Client: The target is a bacterial D-aminoacyl-tRNA deacylase: MDAGKNHEWLKKGNHVRKSKAGERGRMKAVIQRVSRAEVRVDDKITGTIGAGIVVLLGVGQDDTATDAEKLCAKIAGLRIFEDARGRMNLSLMEINGEILVVSQFTLMADCSRGRRPSFVKAAPPDRAEILYDHFVETCRCLGIPTATGRFRTVMEVSLTNSGPVTLMLDSRGKKDKE

The starting minibinder is: QNDHPLARLLTKAHERAEELGRENERKGKGDVVEFDLEDGVEKLKVRAFWDKKKKEVEIFRLRLEQ

A model of the two together, with the target as the first chain:
Amino acid sequence: MDAGKNHEWLKKGNHVRKSKAGERGRMKAVIQRVSRAEVRVDDKITGTIGAGIVVLLGVGQDDTATDAEKLCAKIAGLRIFEDARGRMNLSLMEINGEILVVSQFTLMADCSRGRRPSFVKAAPPDRAEILYDHFVETCRCLGIPTATGRFRTVMEVSLTNSGPVTLMLDSRGKKDKE
Amino acid sequence: QNDHPLARLLTKAHERAEELGRENERKGKGDVVEFDLEDGVEKLKVRAFWDKKKKEVEIFRLRLEQ
């Protein structure tokens, strides 16, 4: 029942692909719970939302469409909204909330104590834009009203914090974090 | 869990606005506060309103610089 699993990574037991520590990218997000938000580029509103979440999204060079899908699902399912008793039991979708997605490549900064702080883990701009767009489309396919900024611009975000609740997430599974 | 500088700055922006707003309230000063924050490569320019009645912060502008 698991023959394919053995073929993909055990065929070369002593040549198992080794990820470089600290250089492996993963799609990252910083999220901010809001009662409203908008983004402006050159004084023009490019996106606006009511209650929901602002997502600052960083795309890594090793990321795939699956990473975007996993991260979107994780964000959509977070129980960070209060129920009628004031407990954080509700997800974005359960409150019919909205999402504002803003690109932020600096989330992929590698600030290890090395001599070379670097952004080598960040995806090249064209690839990052494709995956950013896929993340946005994934949110919309889940039925979440989704607004965006403009890729590779200086953006001004206006928001009213709710909470506040600020979290950092990535597309890796729980097991991969250990 | 919020180890990245940007996440820390967003948290600090709310906390700083509340701190400055409460100080201004005590001194009878205005409700709007402005300040800059930095952490590593991340920089924020913040303008916020302190609502004295609700004891809440509304951020009017959070400028992300790259």
């Amino acid at each position: 029942m698991d023959a394919g699993k053995n073929h993909e990574w055990l065929k070369k037991g002593n040549h198992v692909r080794k990820s470089k520590a600290g250089e492996r990218g993963r799609m990252k997000a910083v999220i901010q719970r809001v009662s409203r938000a908008e983004v402006r580029v050159d004084d023009k509103i490019t996106g606006t939302i009511g209650a929901g979440i602002v997502v600052l999204l960083g795309v890594g060079q090793d990321d795939t469409a699956t990473d975007a899908e996993k991260l979107c699902a994780k964000i959509a399912g977070l129980r960070i909204f209060e129920d009628a008793r004031g407990r954080m039991n509700l997800s974005l979708m359960e409150i019919n909330g909205e999402i504002l997605v803003v690109s932020q490549f600096t989330l992929m900064a590698d600030c290890s104590r090395g001599r070379r702080p670097s952004f080598v883990k960040a995806a090249p701009p064209d690839r990052a834009e494709i995956l950013y767009d896929h993340f946005v489309e994934t949110c919309r396919c889940l039925g979440i009203p989704t607004a965006t900024g403009r890729f590779r611009t200086v953006m001004e975000v206006s928001l009213t914090n709710s909470g506040p609740v600020t979290l950092m997430l990535d597309s890796r599974g729980k097991k991969d974090k250990e | 869990q919020n180890d990245h500088p940007l996440a820390r700055l967003l948290t600090k922006a709310h906390e700083r606005a509340e701190e400055l707003g409460r100080e201004n309230e005590r001194k009878g000063k205005g409700d709007v506060v402005e300040f800059d924050l930095e952490d590593g490569v991340e920089k924020l320019k913040v303008r916020a309103f302190w609502d004295k009645k609700k004891k809440e912060v509304e951020i009017f502008r959070l400028r992300l610089e790259q």

Consultant: All structures and effects described here come from a prediction model, and real binding may differ.

Client: What does H14Y/L62V do to the binder?

Consultant: It ranks worse than the starting design, which remains the parent. In the first helix, H14 hydrogen bonds to target N161 and rests against target P164. In the third strand, L62 pairs its backbone with target V157. The variant has no reliable placement on the target, so its contacts are unknown.

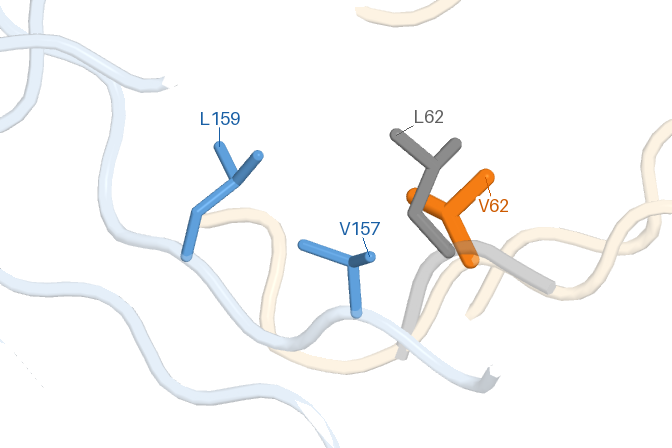
L62V overlaid on the parent's pose, with the old side chain gray, the new one orange, and target V157 and L159 blue. The close-ups each come from a single predicted structure, whose polar contacts are dashed; a bond that most other predictions lack is treated as absent in the text.

Client: What about L6K/E42Q?

Consultant: Predicted binding is reduced. L6, in the first helix, lies against target L56 and L107, while E42, in the second strand, hydrogen bonds to target T106. The new arrangement is uncertain, but putting a charged lysine among leucines is plausibly costly.

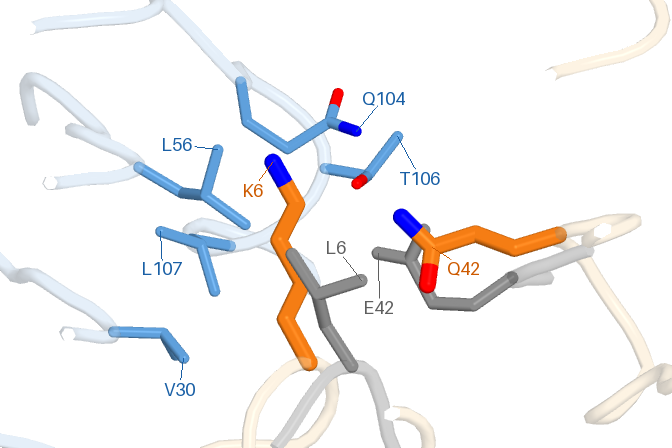
L6K/E42Q on the parent's pose, with target V30, L56, Q104, T106 and L107.

Client: And L6A/E42R, at the same positions?

Consultant: That scores below the parent too, with no dependable pose. Alanine would reach less far toward the target's leucines, and arginine reverses the charge beside target T106. Either could be responsible.

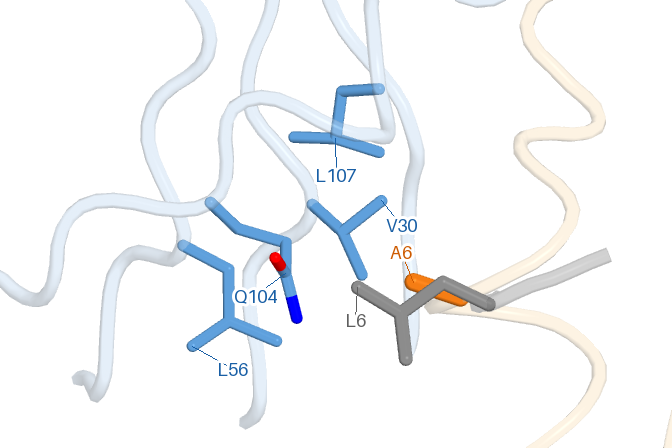
L6A on the parent's pose, near target V30, L56, Q104 and L107.

Client: How does E42D/F60H fare?

Consultant: Predicted binding is essentially unchanged, so the parent stays. D42 keeps the hydrogen bond to target T106, suggesting that a shorter acid can serve. In the third strand, F60 has a backbone hydrogen bond to target S158, whereas H60 only grazes that residue.

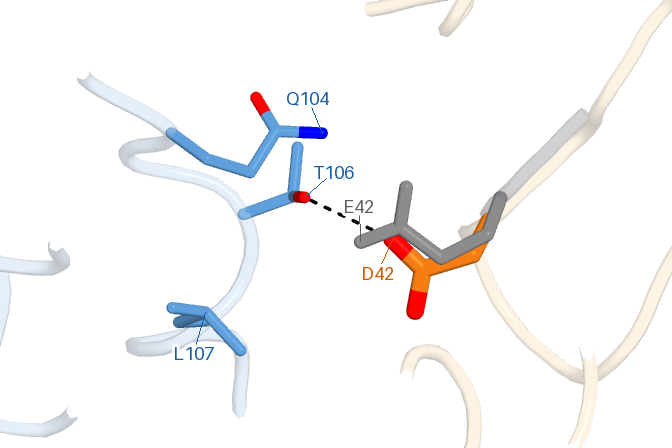
E42D beside target Q104, T106 and L107.

Client: What happens with N2S/E42N/R61N?

Consultant: It is a poorer predicted binder. The parent's N2, in the opening loop, hydrogen bonds to the backbone of target T166 and M168, and R61, in the third strand, forms a salt bridge with target E156. This round removes the charges at both 42 and 61, but the variant's position is too uncertain to show which change matters.

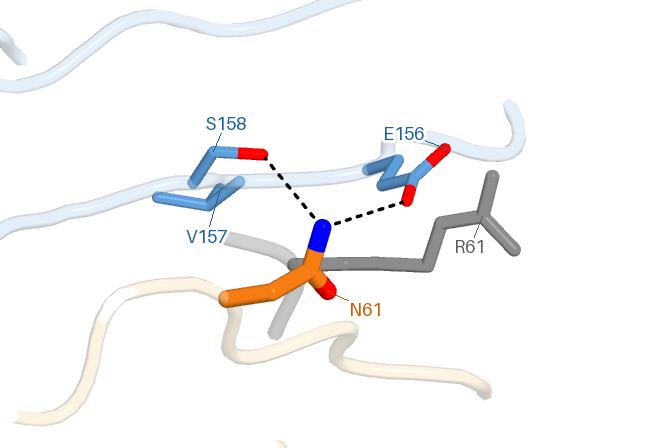
R61N with target E156, V157 and S158.

Client: How about N2D/L64Y?

Consultant: It ranks worse and cannot be placed with confidence. Aspartate lacks the amide that may let N2 donate hydrogen bonds to the target's backbone. L64, in the third strand, pairs with target M155 through its backbone, which tyrosine could also do, so any penalty there may concern side-chain fit.

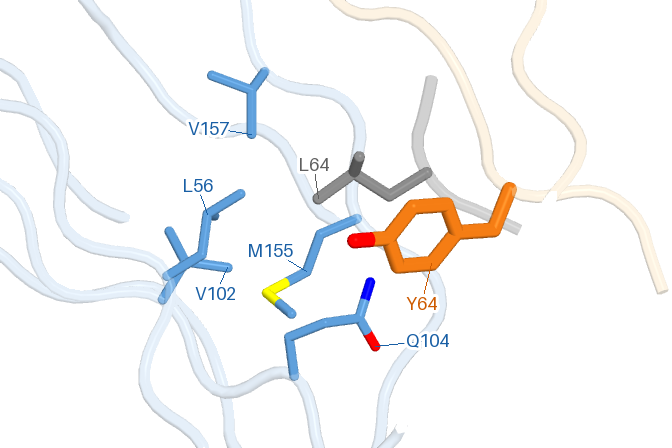
L64Y on the parent's pose, among target L56, V102, M155 and V157.

Client: What comes of L6R/L62V?

Consultant: Predicted binding is reduced, and no clear pose emerges. Arginine brings charge to the spot facing target L56 and L107, while valine shortens the side chain beside target V157. Both could weaken hydrophobic packing, though neither is tested alone.

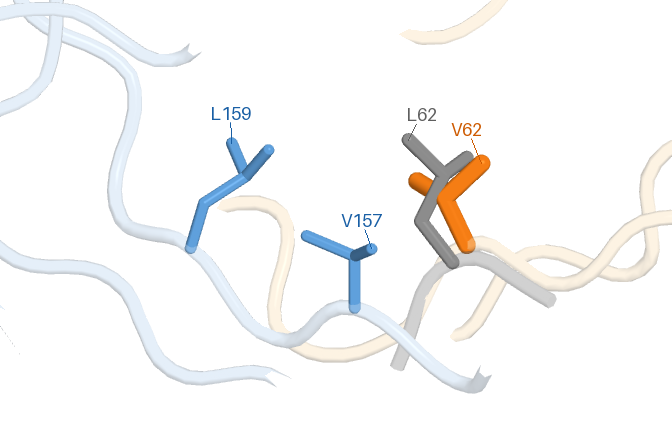
L62V on the parent's pose, next to target V157 and L159.

Client: And V41A/Q66R?

Consultant: This pair scores below the parent. Both are loop positions: V41 touches target F119, and Q66, at the binder's end, hydrogen bonds to target Q104. Alanine offers the aromatic ring less surface, and arginine alters reach and charge, but without a trustworthy pose these are only possible causes.

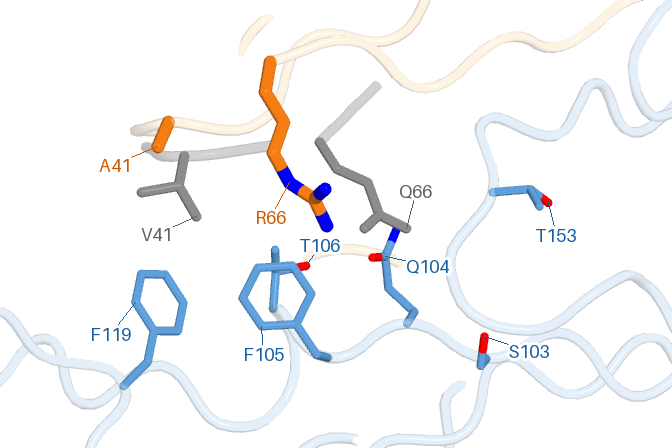
V41A/Q66R on the parent's pose, with target S103, Q104, T106 and F119.

Client: Where does A7S/L64K land?

Consultant: It ranks worse, with its placement unresolved. A7, in the first helix, sits against target V30, and L64 pairs with target M155. Both changes put polar groups where the parent has hydrocarbon, which may suit those surroundings poorly.

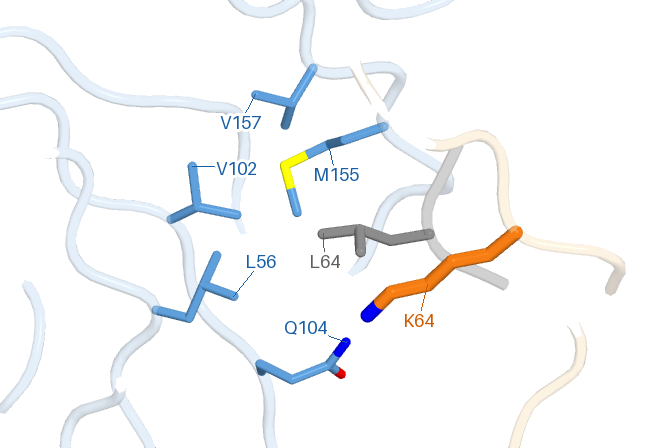
L64K on the parent's pose, among target L56, V102, M155 and V157.

Client: What does T11N/V41L/L62F do?

Consultant: It ranks about level with the parent and is not kept. In the first helix, T11 only brushes target T166, while N11 hydrogen bonds to it. L41 contacts target P117 in place of F119. F62 retains the backbone pairing with target V157 and adds packing against V157 and L159.

The backbone partner of target L159 also switches from binder I59 to F60, and binder E58 gains a backbone hydrogen bond to target T160. These rearrangements bring no clear net gain.

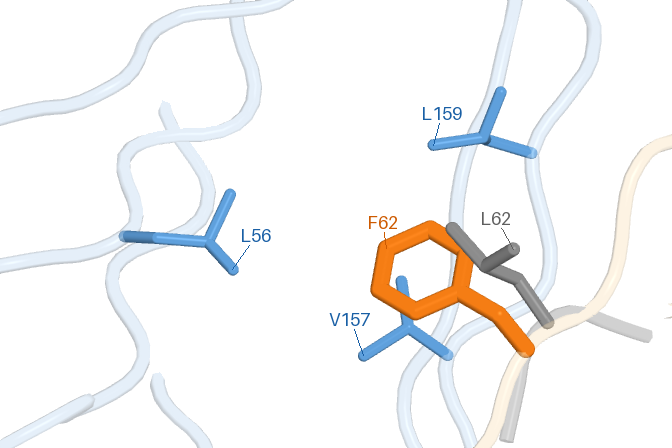
L62F with target L56, V157 and L159.

Client: How does E42Q/R61Y fare?

Consultant: It scores below the parent and is not kept. The changes remove the acid facing target T106 and the positive charge paired with target E156. Either loss could matter, and the variant has no convincing pose to tell them apart.

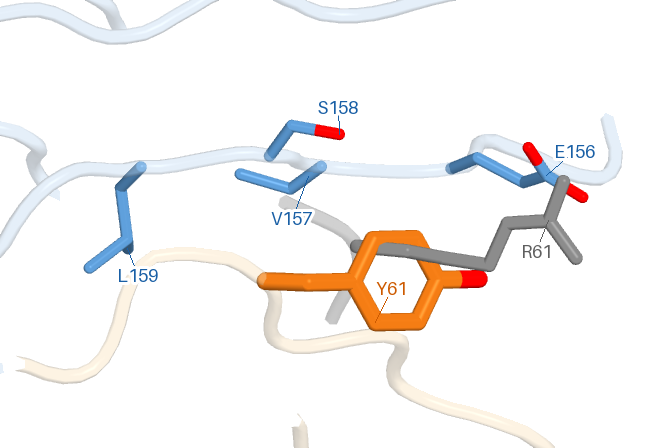
R61Y with target E156, V157, S158 and L159.

Client: What about K12R/I59E?

Consultant: It ranks far better and becomes the parent. Position 12, in the first helix, has no persistent target contact before or after. In the third strand, I59 pairs with and lies against target L159, whereas E59 forms a salt bridge with target R36 and touches target S158. Binder F60 takes over the pairing and packing with target L159, and binder E58 gains the backbone bond to target T160.

The T11N/V41L/L62F round shows a similar strand shift without a gain, so the salt bridge from E59 is a plausible explanation, although K12R cannot be ruled out.

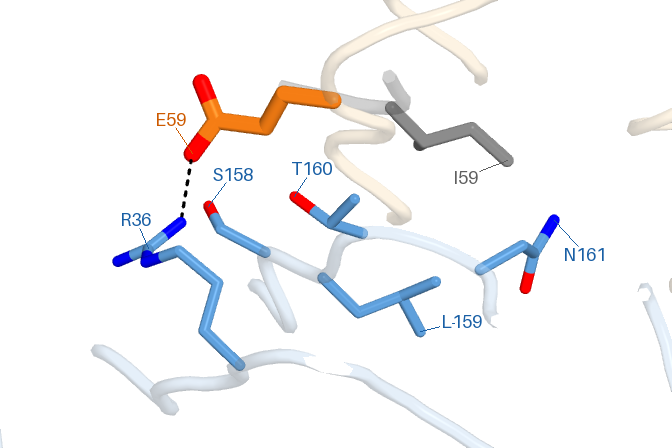
I59E with target R36, S158, L159 and T160.

Client: How does L6V/E42A/F60Y compare?

Consultant: It ranks far worse than the new parent and has no reliable pose. Valine shortens the reach toward target L56 and L107, and alanine cannot make the side-chain hydrogen bond to target T106. Tyrosine adds a hydroxyl to a ring that lies against target L159 and N161. The three effects cannot be separated.

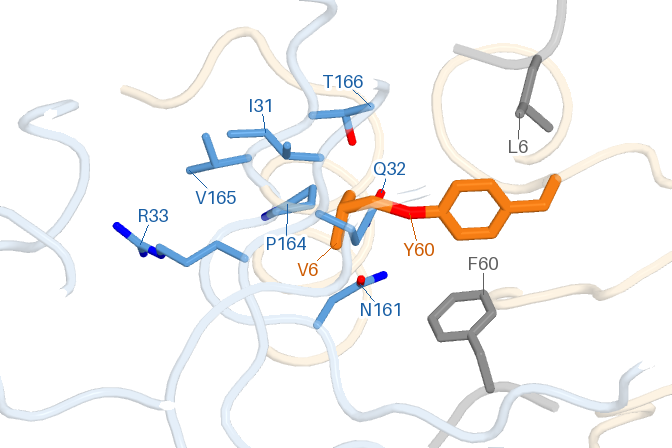
F60Y and L6V on the parent's pose, with target Q32, N161, P164 and T166.

Client: And T11I/Q66N?

Consultant: Predicted binding is improved, and both changes carry forward. I11 packs against target T166, which threonine hardly reaches. In the parent, Q66 hydrogen bonds to the backbone of target S103 and touches target T153; the shorter N66 both bonds to and rests against S103. A closer fit at either site could explain the gain, as could the loss of a close approach between like charges, binder R61 and target R40.

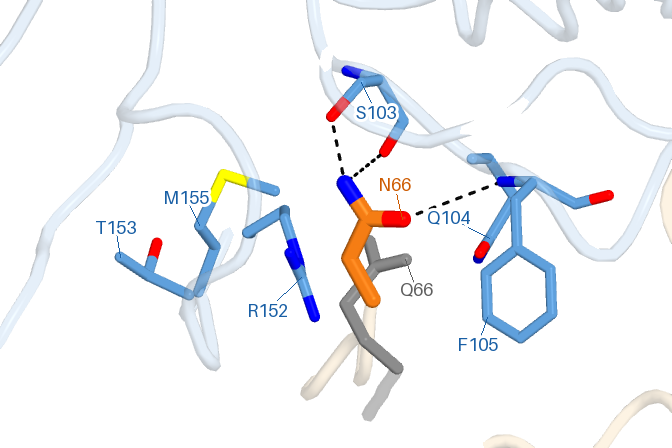
Q66N near target S103, Q104, R152 and T153.

Client: What is the result of H4V/E58T/N66L?

Consultant: It is a poorer predicted binder. H4, in the opening loop, hydrogen bonds to the backbone of target L107 and contacts target L107 and M168; V4 keeps only the M168 contact. T58, in the third strand, preserves the backbone bond to target T160. L66 trades the hydrogen bond to target S103 for packing against target Q104 and F105. Losing that polar contact may be the cost.

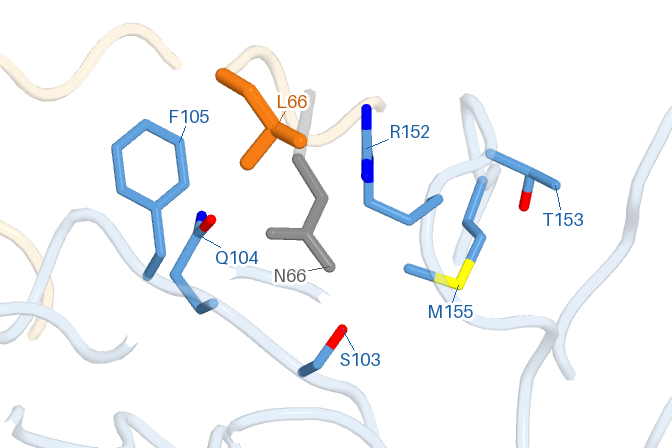
N66L near target S103, Q104 and F105.

Client: How about H4S/E58R/F60Q?

Consultant: It scores above the parent and replaces it. S4, like V4, touches only target M168, so the histidine's bond appears dispensable. R58 keeps the backbone bond to target T160. Q60 still pairs with target L159 but gives up the ring's packing on target L159 and N161, while binder L6 gains contact with target Q104. These contacts do not readily explain the improvement.

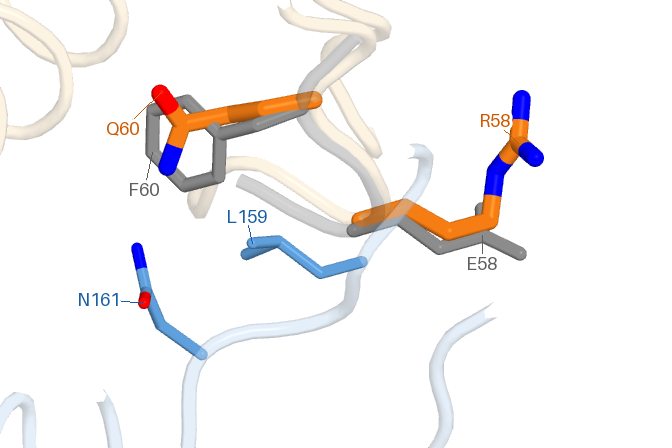
F60Q and E58R with target L159 and N161.

Client: What does G21L/D36E do?

Consultant: Predicted binding is about the same, and the parent stays. Neither position 21, in the first helix, nor 36, in the first strand, holds a lasting target contact in either form. Elsewhere, binder N2 gains a hydrogen bond to the backbone of target T166, and binder V41 loses contact with target F119.

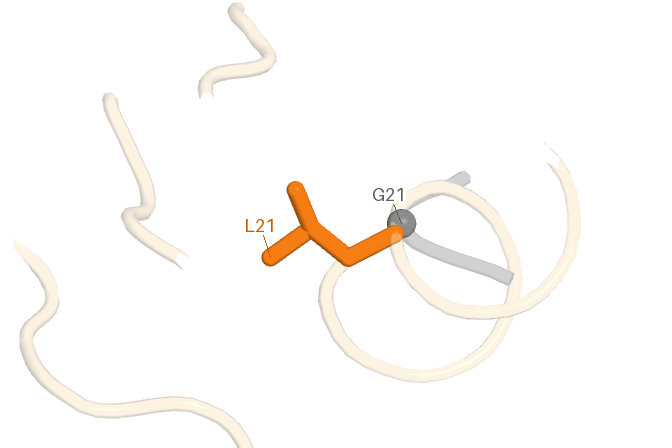
G21L, with no target residue close enough to draw.

Client: Which design is best overall?

Consultant: The one carrying H4S/T11I/K12R/E58R/I59E/F60Q/Q66N, which ranks far better than the start and has a confidently predicted interface: QNDSPLARLLIRAHERAEELGRENERKGKGDVVEFDLEDGVEKLKVRAFWDKKKKEVREQRLRLEN

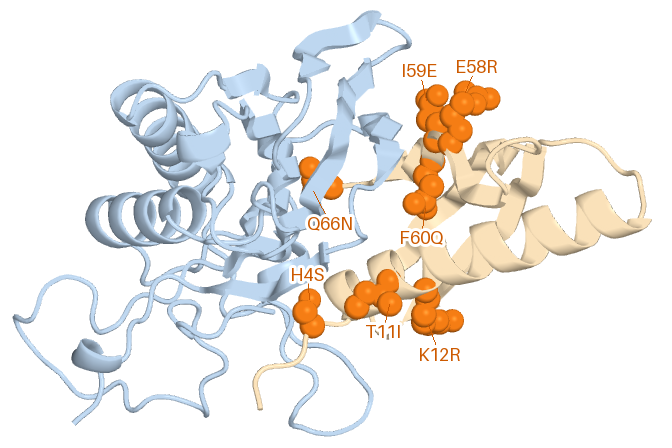
The final complex, with the target pale blue, the binder pale orange, and side chains that differ from the start as orange spheres.

Client: What does this target want from a binder?

Consultant: The predictions favor a strand whose backbone at 60, 62 and 64 pairs with target L159, V157 and M155, with an acid at 59 facing target R36. Positions 58 and 60 bond through their backbones and accept polar side chains.

Along the helix, they favor leucine at 6 against target V30, L56 and L107, alanine at 7, hydrophobic residues at 10 and 11 over target T166, and histidine at 14 beside target N161. They also favor a hydrophobic residue at 41 near target P117 and F119, an acid at 42 for target T106, leucine at 64 against target L56 and V157, and a short amide at 66 for target S103.

Designs rank worse when they shrink or charge binder L6, remove the acid at 42, put valine at 62, or replace R61 or L64. Those are the changes to avoid, bearing in mind that each appears only alongside others.